# Nanobody Recognition of a Bacterial Four-Helix Bundle

The target is a bacterial four-helix bundle protein.

Target sequence: MYDLEQRTLEFTKKINRYVSSLPKNISNMENGKQLIRSGGSVGANYREANDNLGKNDFLMRIKISRKEAKETIFWLELTEPLQENIPIKQNLLQEAEELMKIFSAILKNSK

Starting nanobody, numbered sequentially along its chain: QLQLVESGGGLVQPGGSLRLSCEASGFSFRNYDIYWYRQAPGKQRELVAFILTNGAIYYADSVKGRFTISRDNAKNTVYLQMNSLRPEDTAIYYCAKSASGSSTGLYYWGKGTPVTVSS

Modelled complex:
């Protein structure tokens, strides 16, 4: 298993637990659904990149993973956690930004 | 038992250089992405540089052109060469293996090596 596959899996797991901890109002429920989708797509597309059908497919999948990490930041920002879980939100935001940097480095190294 | 040990920190004057080392035991660096973070007192840890298993390298804008990361898989060691050091580089420097379980994306941390840049 690639190290980054495990890192993105743990990111997704933490997002799922974070969403489960959100106060249940209409905005958190709707934004939380989008957050789970985008967060899971980061790792899913990276795993697809590792099983690619060629270099162009690999690069496309990495770009999608980076785009989904950026989208995950947007949905994270829209969620309103309990006060005690604000540090969890901040850590997830930082992880999503670091994942974008990793995917960018992969794209740069592949060109 | 998996461990990361940083070394090479110390007190240095502005403009000086230090070479940090990160040595792994209990696992092989060959199969893992390695990250350097730093944390100044009262501040959040920040990503400084990384080197991925496929050779991809990243530097934060604040250190680009001054720091160089490299990997020696035979010695299970990653290096961070820090040149033209500035007072704002003062921090505890940590190397980390990117693995599962950490909220910051870090799973195994070294104890850190302190770097002080001061006249």
């Amino acid at each position: 298993m690639y190290d980054l596959e495990q890192r993105t899996l743990e990111f997704t797991k933490k997002i799922n637990r974070y969403v489960s901890s959100l106060p249940k109002n209409i905005s958190n429920m709707e934004n939380g659904k989008q957050l789970i989708r985008s967060g899971g797509s980061v790792g899913a597309n990276y795993r697809e990149a590792n099983d690619n059908l060629g270099k162009n497919d690999f690069l496309m999948r990495i770009k999608i993973s980076r785009k989904e990490a950026k989208e995950t930041i947007f949905w994270l920002e829209l969620t309103e956690p309990l006060q005690e879980n604000i540090p969890i939100k901040q850590n997830l935001l930082q992880e999503a930004e670091e994942l974008m940097k990793i995917f960018s480095a992969i794209l740069k190294n592949s060109k | 038992q998996l461990q990361l040990v940083e070394s090479g920190g110390g007190l240095v004057q502005p403009g000086g250089s230090l070479r940090l080392s990160c040595e792994a035991s209990g696992f092989s660096f060959r199969n893992y992405d390695i990250y350097w973070y730093r944390q100044a007192p009262g501040k959040q840890r920040e990503l400084v540089a990384f080197i991925l298993t496929n050779g991809a390298i990243y530097y934060a804008d604040s250190v680009k052109g001054r720091f160089t990361i490299s990997r020696d898989n035979a010695k299970n060691t990653v290096y961070l060469q820090m040149n033209s050091l500035r007072p704002e580089d003062t921090a505890i420097y940590y190397c980390a293996k990117s693995a599962s379980g950490s909220s910051t994306g870090l799973y195994y941390w070294g104890k850190g090596t302190p770097v002080t840049v001061s006249s």

Every structure and outcome here reflects a computed view of the interface, not a laboratory measurement.

## 1. F50N and S98Q

Predicted binding under the binder mutations F50N and S98Q is impaired. In the starting baseline, F50 in CDR2 rests against target K101, I102 and A105, and S98 in CDR3 meets target D3. The variant cannot be placed reliably. Losing the aromatic surface is a plausible cause, although either mutation could contribute.

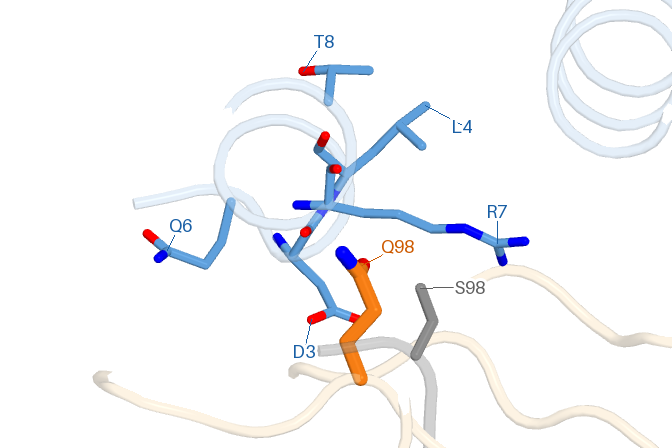
S98Q overlaid on the baseline pose near target D3 and R7, with the old side chain gray, the new one orange and target residues blue. Only one of the repeated predictions is pictured each time, with dashes for its possible hydrogen bonds; some don't hold up in repeat predictions, and the text doesn't count them.

## 2. Y107L

Given Y107L, predicted binding rises. The CDR3 tyrosine has no consistent partner, whereas leucine lies against target R7, perhaps suiting the aliphatic part of that side chain. Binder Y35 also settles against R7, and binder L106 against target E10 and K14. This variant becomes the baseline.

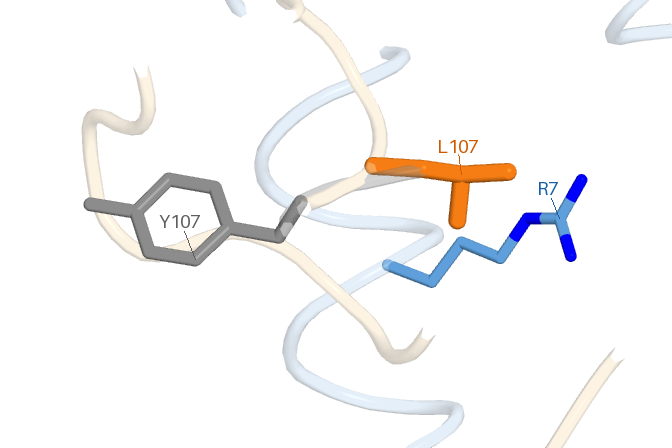
Y107L beside target R7.

## 3. F50I

Comparing F50I with the baseline, the prediction strongly favors the baseline. Phenylalanine spans target K101, I102 and A105, but with isoleucine no dependable binding geometry emerges. Hydrophobicity alone seems insufficient, and the broad, flat ring probably matters.

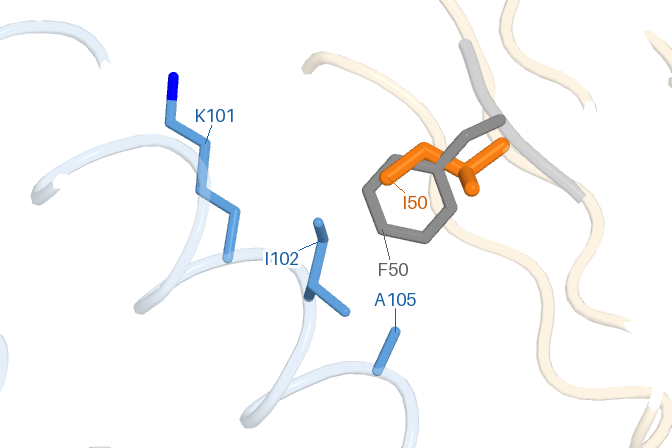
F50I with target K101, I102 and A105.

## 4. Y58D and L106Q

The Y58D and L106Q variant is predicted to bind far worse. In the baseline, Y58 in CDR2 leans on target K101, and L106 in CDR3 on target E10, K14 and E95. The variant's placement is uncertain. Both mutations remove nonpolar surface, which even these charged partners may need along their carbon chains.

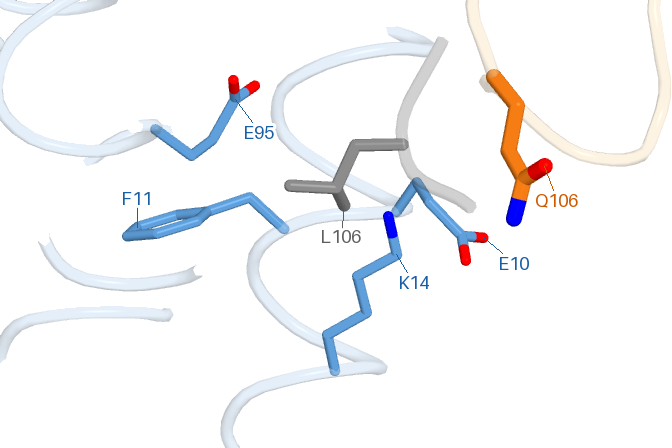
L106Q with target E10, F11, K14 and E95.

## 5. D33P and L106F

Modelled binding under D33P and L106F is improved. In CDR1, proline gives up a backbone hydrogen bond to target D3, but removes a like-charge pairing with it and reaches target M1. Phenylalanine keeps the leucine's partners and adds target F11. Either change could explain the gain, and both enter the baseline.

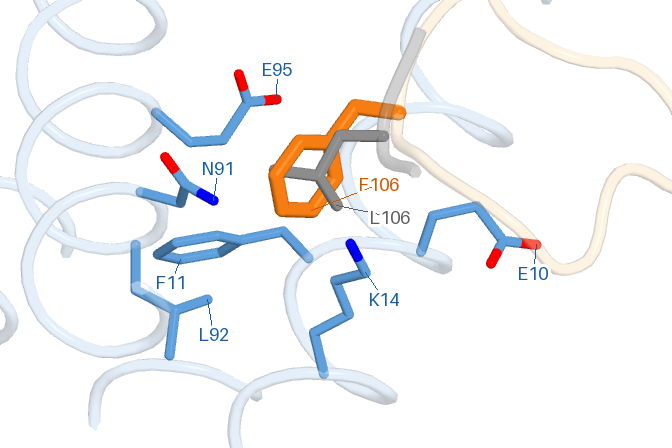
L106F among target E10, F11, K14 and E95.

## 6. P33M and T104W

With P33M and T104W, expected binding drops. Methionine restores the backbone hydrogen bond to target D3 and trades target M1 for I102, while the CDR3 tryptophan only grazes target K14 and I88. New CDR3 backbone bonds to K14 apparently fail to offset losses elsewhere, including hydrogen bonds from binder S98 to target D3 and binder N54 to target N109.

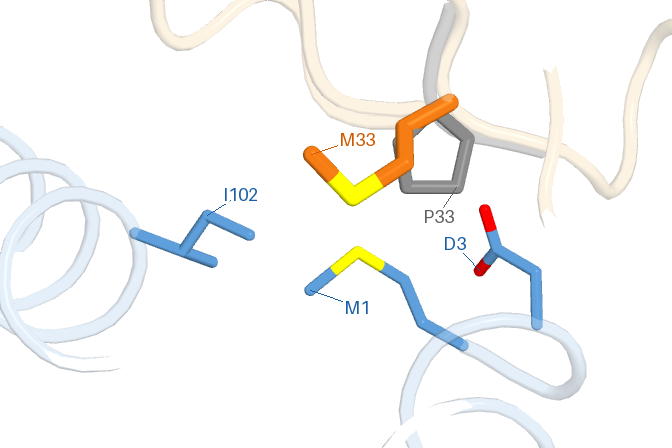
P33M with target M1, D3 and I102.

## 7. T104S

T104S against the baseline is roughly a tie in predicted binding. Threonine and serine each merely brush target K14, so the methyl group appears to matter little. The baseline keeps T104.

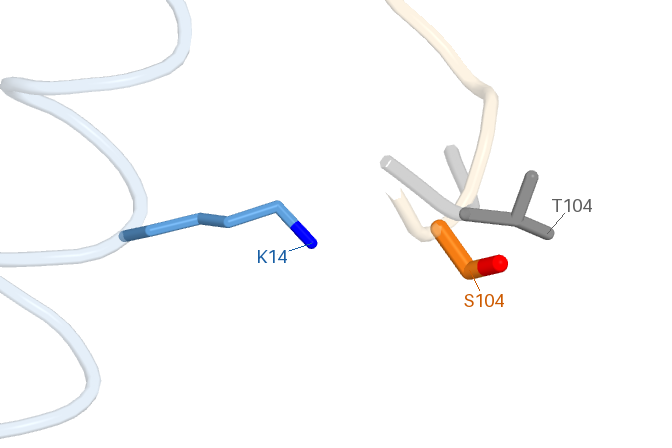
T104S beside target K14.

## 8. F50M and L52F

For the F50M and L52F variant, the modelled interface binds much worse. Methionine retains only a glancing contact with target I102. In CDR2, L52 touches target M1, I102 and I106, but its replacement keeps just I106. The binder shifts, and its framework residues R45 and L47 let go of target Q94 and E98, suggesting that CDR2 helps seat the whole domain.

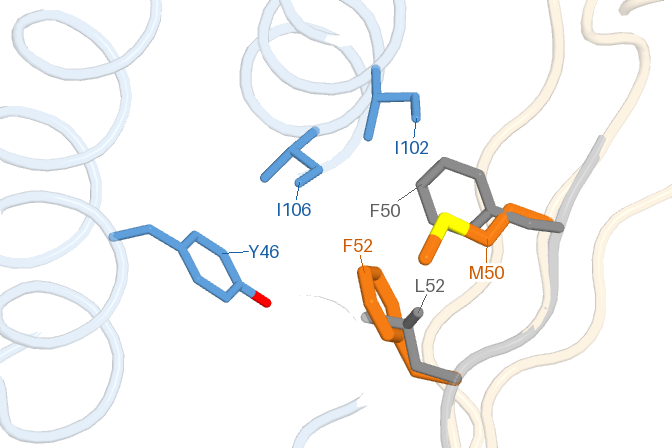
F50M and L52F near target Y46, I102 and I106, with the old binder overlaid on the new pose.

## 9. P33L and Y35R

Predicted binding under P33L and Y35R is severely impaired. In the baseline's CDR1, P33 meets target M1 and D3, and Y35 lies against target R7 and I102. An arginine near R7 could be repelled, and leucine could alter the loop, but the variant has no reliable pose to confirm either idea.

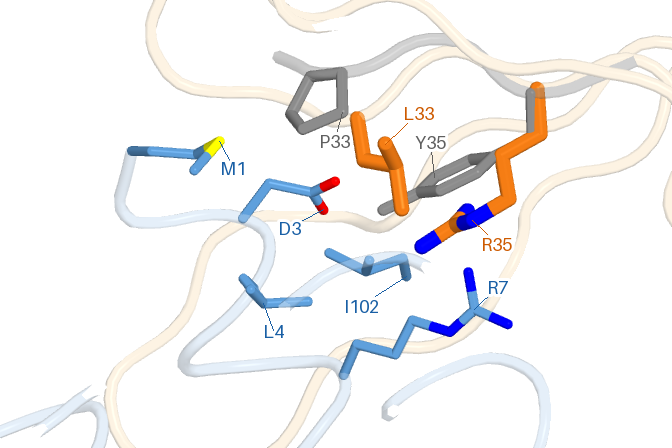
P33L and Y35R overlaid on the baseline pose near target M1, D3, R7 and I102.

## 10. Y35W and L107E

Given Y35W and L107E, computed binding drops sharply. Both original residues contact target R7, and neither replacement does: tryptophan keeps only target I102, and glutamate finds no lasting partner despite a charge complementary to R7. The pose moves, separating binder Y32 from target D3 and binder F106 from target E10.

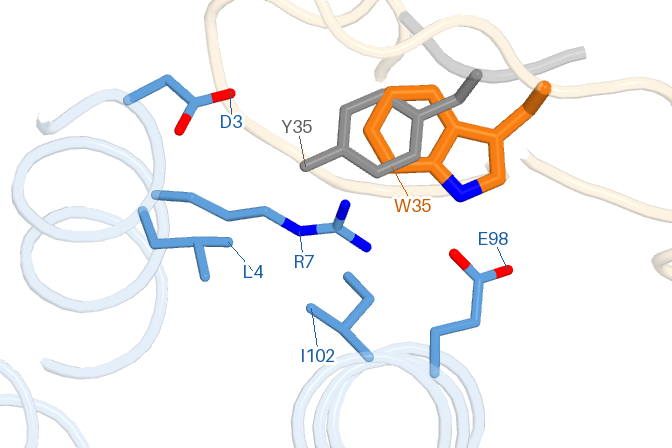
Y35W with target D3, R7, E98 and I102.

## 11. L107Y

Between L107Y and the baseline, the predicted advantage goes to the baseline. Like leucine, the restored tyrosine lies against target R7, and it now adds hydrogen bonds to target R7, E95 and E98. The contacts alone therefore do not explain the result. Those bonds may not repay the cost of stripping water from polar groups.

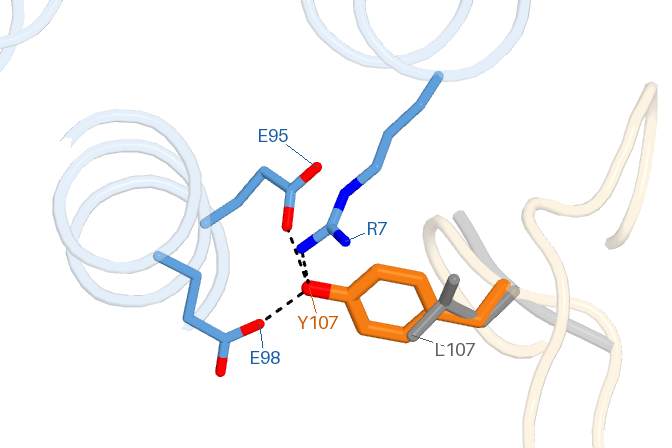
L107Y with target R7, E95 and E98.

## 12. L52K and S98Y

The L52K and S98Y variant is expected to bind far worse, and its position on the target is unresolved. Lysine brings charge to a site facing nonpolar target M1, I102 and I106. Tyrosine replaces a small serine hydrogen-bonded to target D3. Buried charge and crowding are both possible causes.

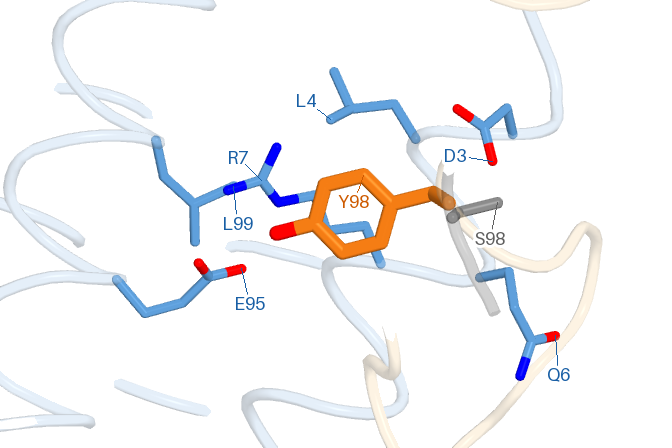
S98Y overlaid on the baseline pose near target D3, Q6 and R7.

## 13. Y32H and L52N

Modelled binding under Y32H and L52N is greatly impaired. Histidine in CDR1 keeps contact with target D3 and adds a hydrogen bond. Asparagine, however, abandons target M1, I102 and I106 and scarcely reaches target L4, while binder F50 and Y58 lose interactions with target K101. The missing leucine is the likelier cause, though it is not tested alone.

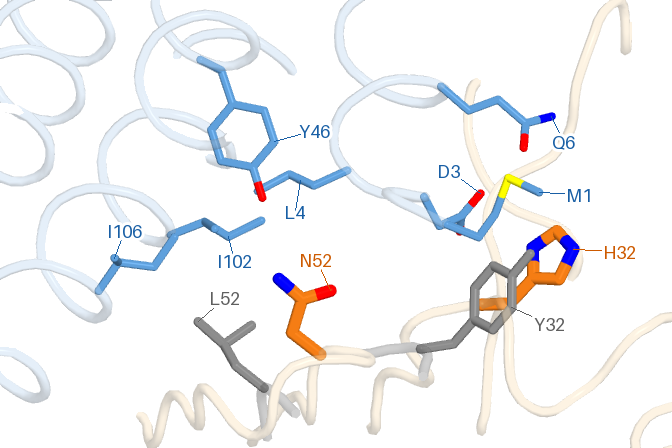
Y32H and L52N with target M1, D3, L4, I102 and I106.

## 14. Y35W and L52Y

With Y35W and L52Y, predicted binding falls steeply. Tryptophan keeps target R7 and I102 and adds D3, while tyrosine keeps target I102 and I106 and exchanges M1 for L4. Binder S100 also gains a hydrogen bond to target Q6. These contacts leave the decline unexplained, although the larger rings may fit poorly.

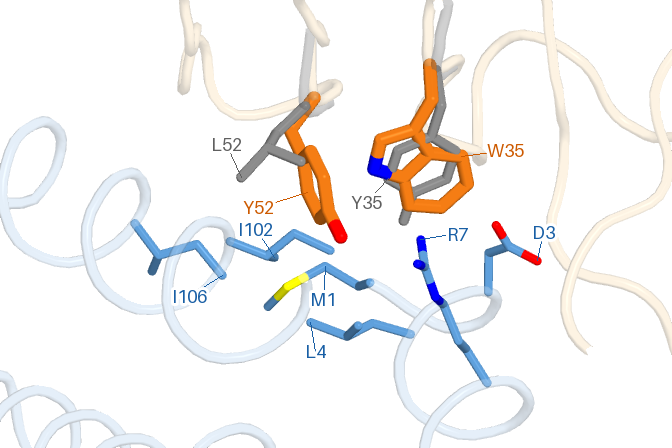
Y35W and L52Y with target D3, L4, R7, I102 and I106.

## 15. F50I and L107I

Against F50I and L107I, the baseline holds a large predicted advantage. I50 touches target I102 but misses K101 and A105, and I107 only skims target R7. Binder N54, A56 and Y58 also lose interactions along the target helix. The result agrees with F50I alone, so the cost of L107I remains uncertain.

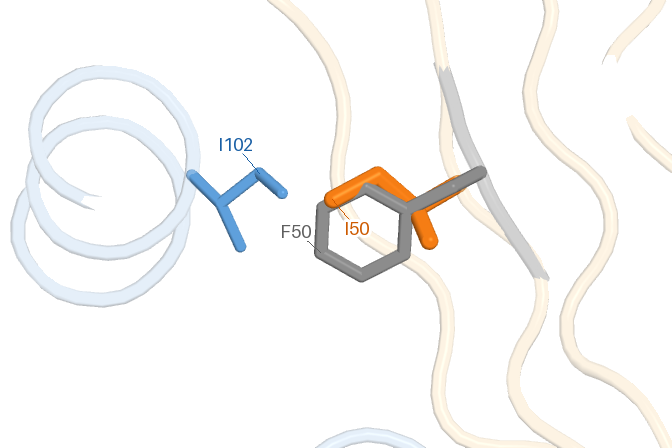
F50I beside target I102, with the old binder overlaid on the new pose.

## 16. Y58Q

For the Y58Q variant, the computed interface binds much worse. Tyrosine both rests on and hydrogen-bonds to target K101, whereas glutamine lies against target A105 and N109. Binder F50 loses K101 too, and binder N54 and A56 lose N109 and A105, respectively. The tyrosine seems to organize the surrounding CDR2 contacts.

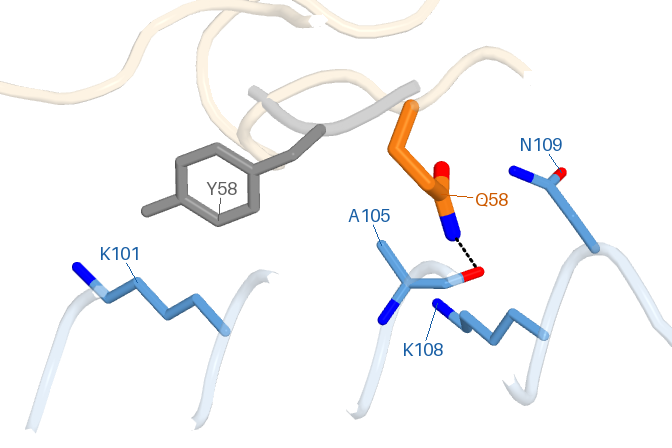
Y58Q with target K101, A105, K108 and N109.

## 17. F106K

Predicted binding under F106K is heavily impaired. Phenylalanine nestles among target E10, F11, K14 and E95, while lysine hardly reaches E10. Despite its glutamates, this site appears to reward nonpolar bulk over an opposite charge.

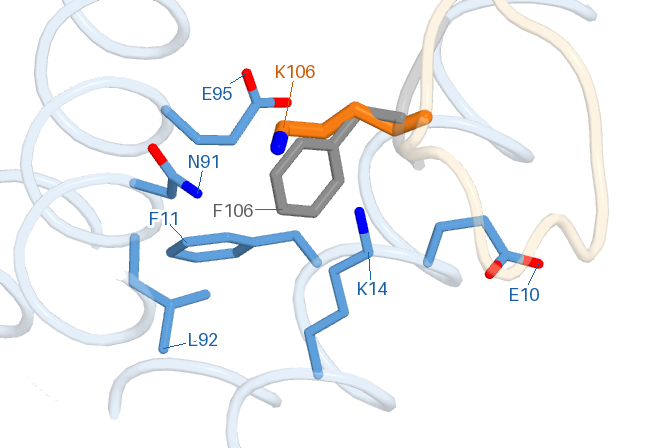
F106K among target E10, F11, K14 and E95.

## 18. Y32S and T53W

Given Y32S and T53W, predicted binding rises. Serine keeps contact with target D3 and adds a hydrogen bond. In CDR2, threonine only grazes target M1, whereas tryptophan covers M1 and L4. Binder N31 gains a backbone-to-backbone hydrogen bond with M1 and binder K97 a salt bridge with D3, although binder N54 loses its bond to target N109. Both mutations are kept, with their separate contributions unresolved.

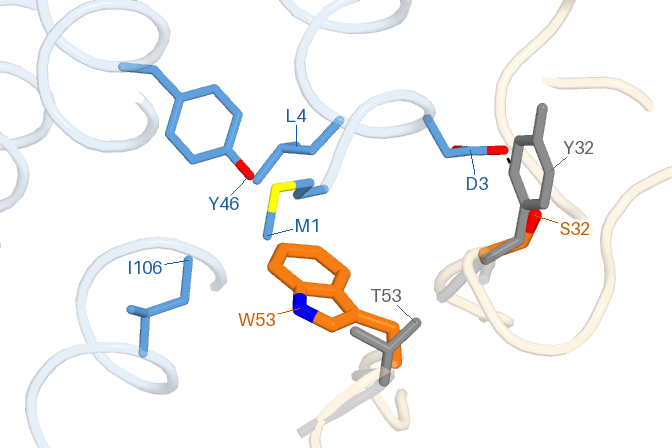
Y32S and T53W with target M1, D3 and L4.

## What the predictions favor

The best design carries Y32S, D33P, T53W, L106F and Y107L, and is predicted to bind far better than the starting nanobody.

Final sequence: QLQLVESGGGLVQPGGSLRLSCEASGFSFRNSPIYWYRQAPGKQRELVAFILWNGAIYYADSVKGRFTISRDNAKNTVYLQMNSLRPEDTAIYYCAKSASGSSTGFLYWGKGTPVTVSS

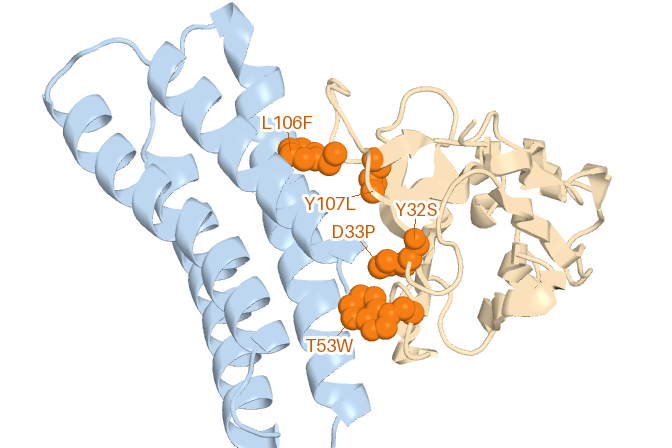
The final complex, with the target pale blue, the binder pale orange and side chains that differ from the start as orange spheres.

Along the target helix bearing K101, I102, A105 and I106, the predictions favor aromatic binder residues F50 and Y58, each supported by a single mutation. They also favor keeping binder Y35 and L52, though that evidence comes from paired mutations. Framework Y37, R45 and L47 contact target Q94 or E98 but remain untested.

In CDR3, the preference is for leucine at 107 against target R7 and phenylalanine at 106 beside target F11, while threonine and serine serve about equally at 104. Around target M1, D3 and L4, the favored combination is small hydrogen-bonding side chains at binder 32 and 98, proline in place of an acid at 33, and a broad ring at 53.

The predictions discourage removing the rings at binder 50 and 58, enlarging 35 and 52, and placing polar or charged side chains at 52, 106 or 107. On this charge-rich surface, they generally favor preserving well-fitted nonpolar contact over trading it for an opposite charge or extra hydrogen bonds.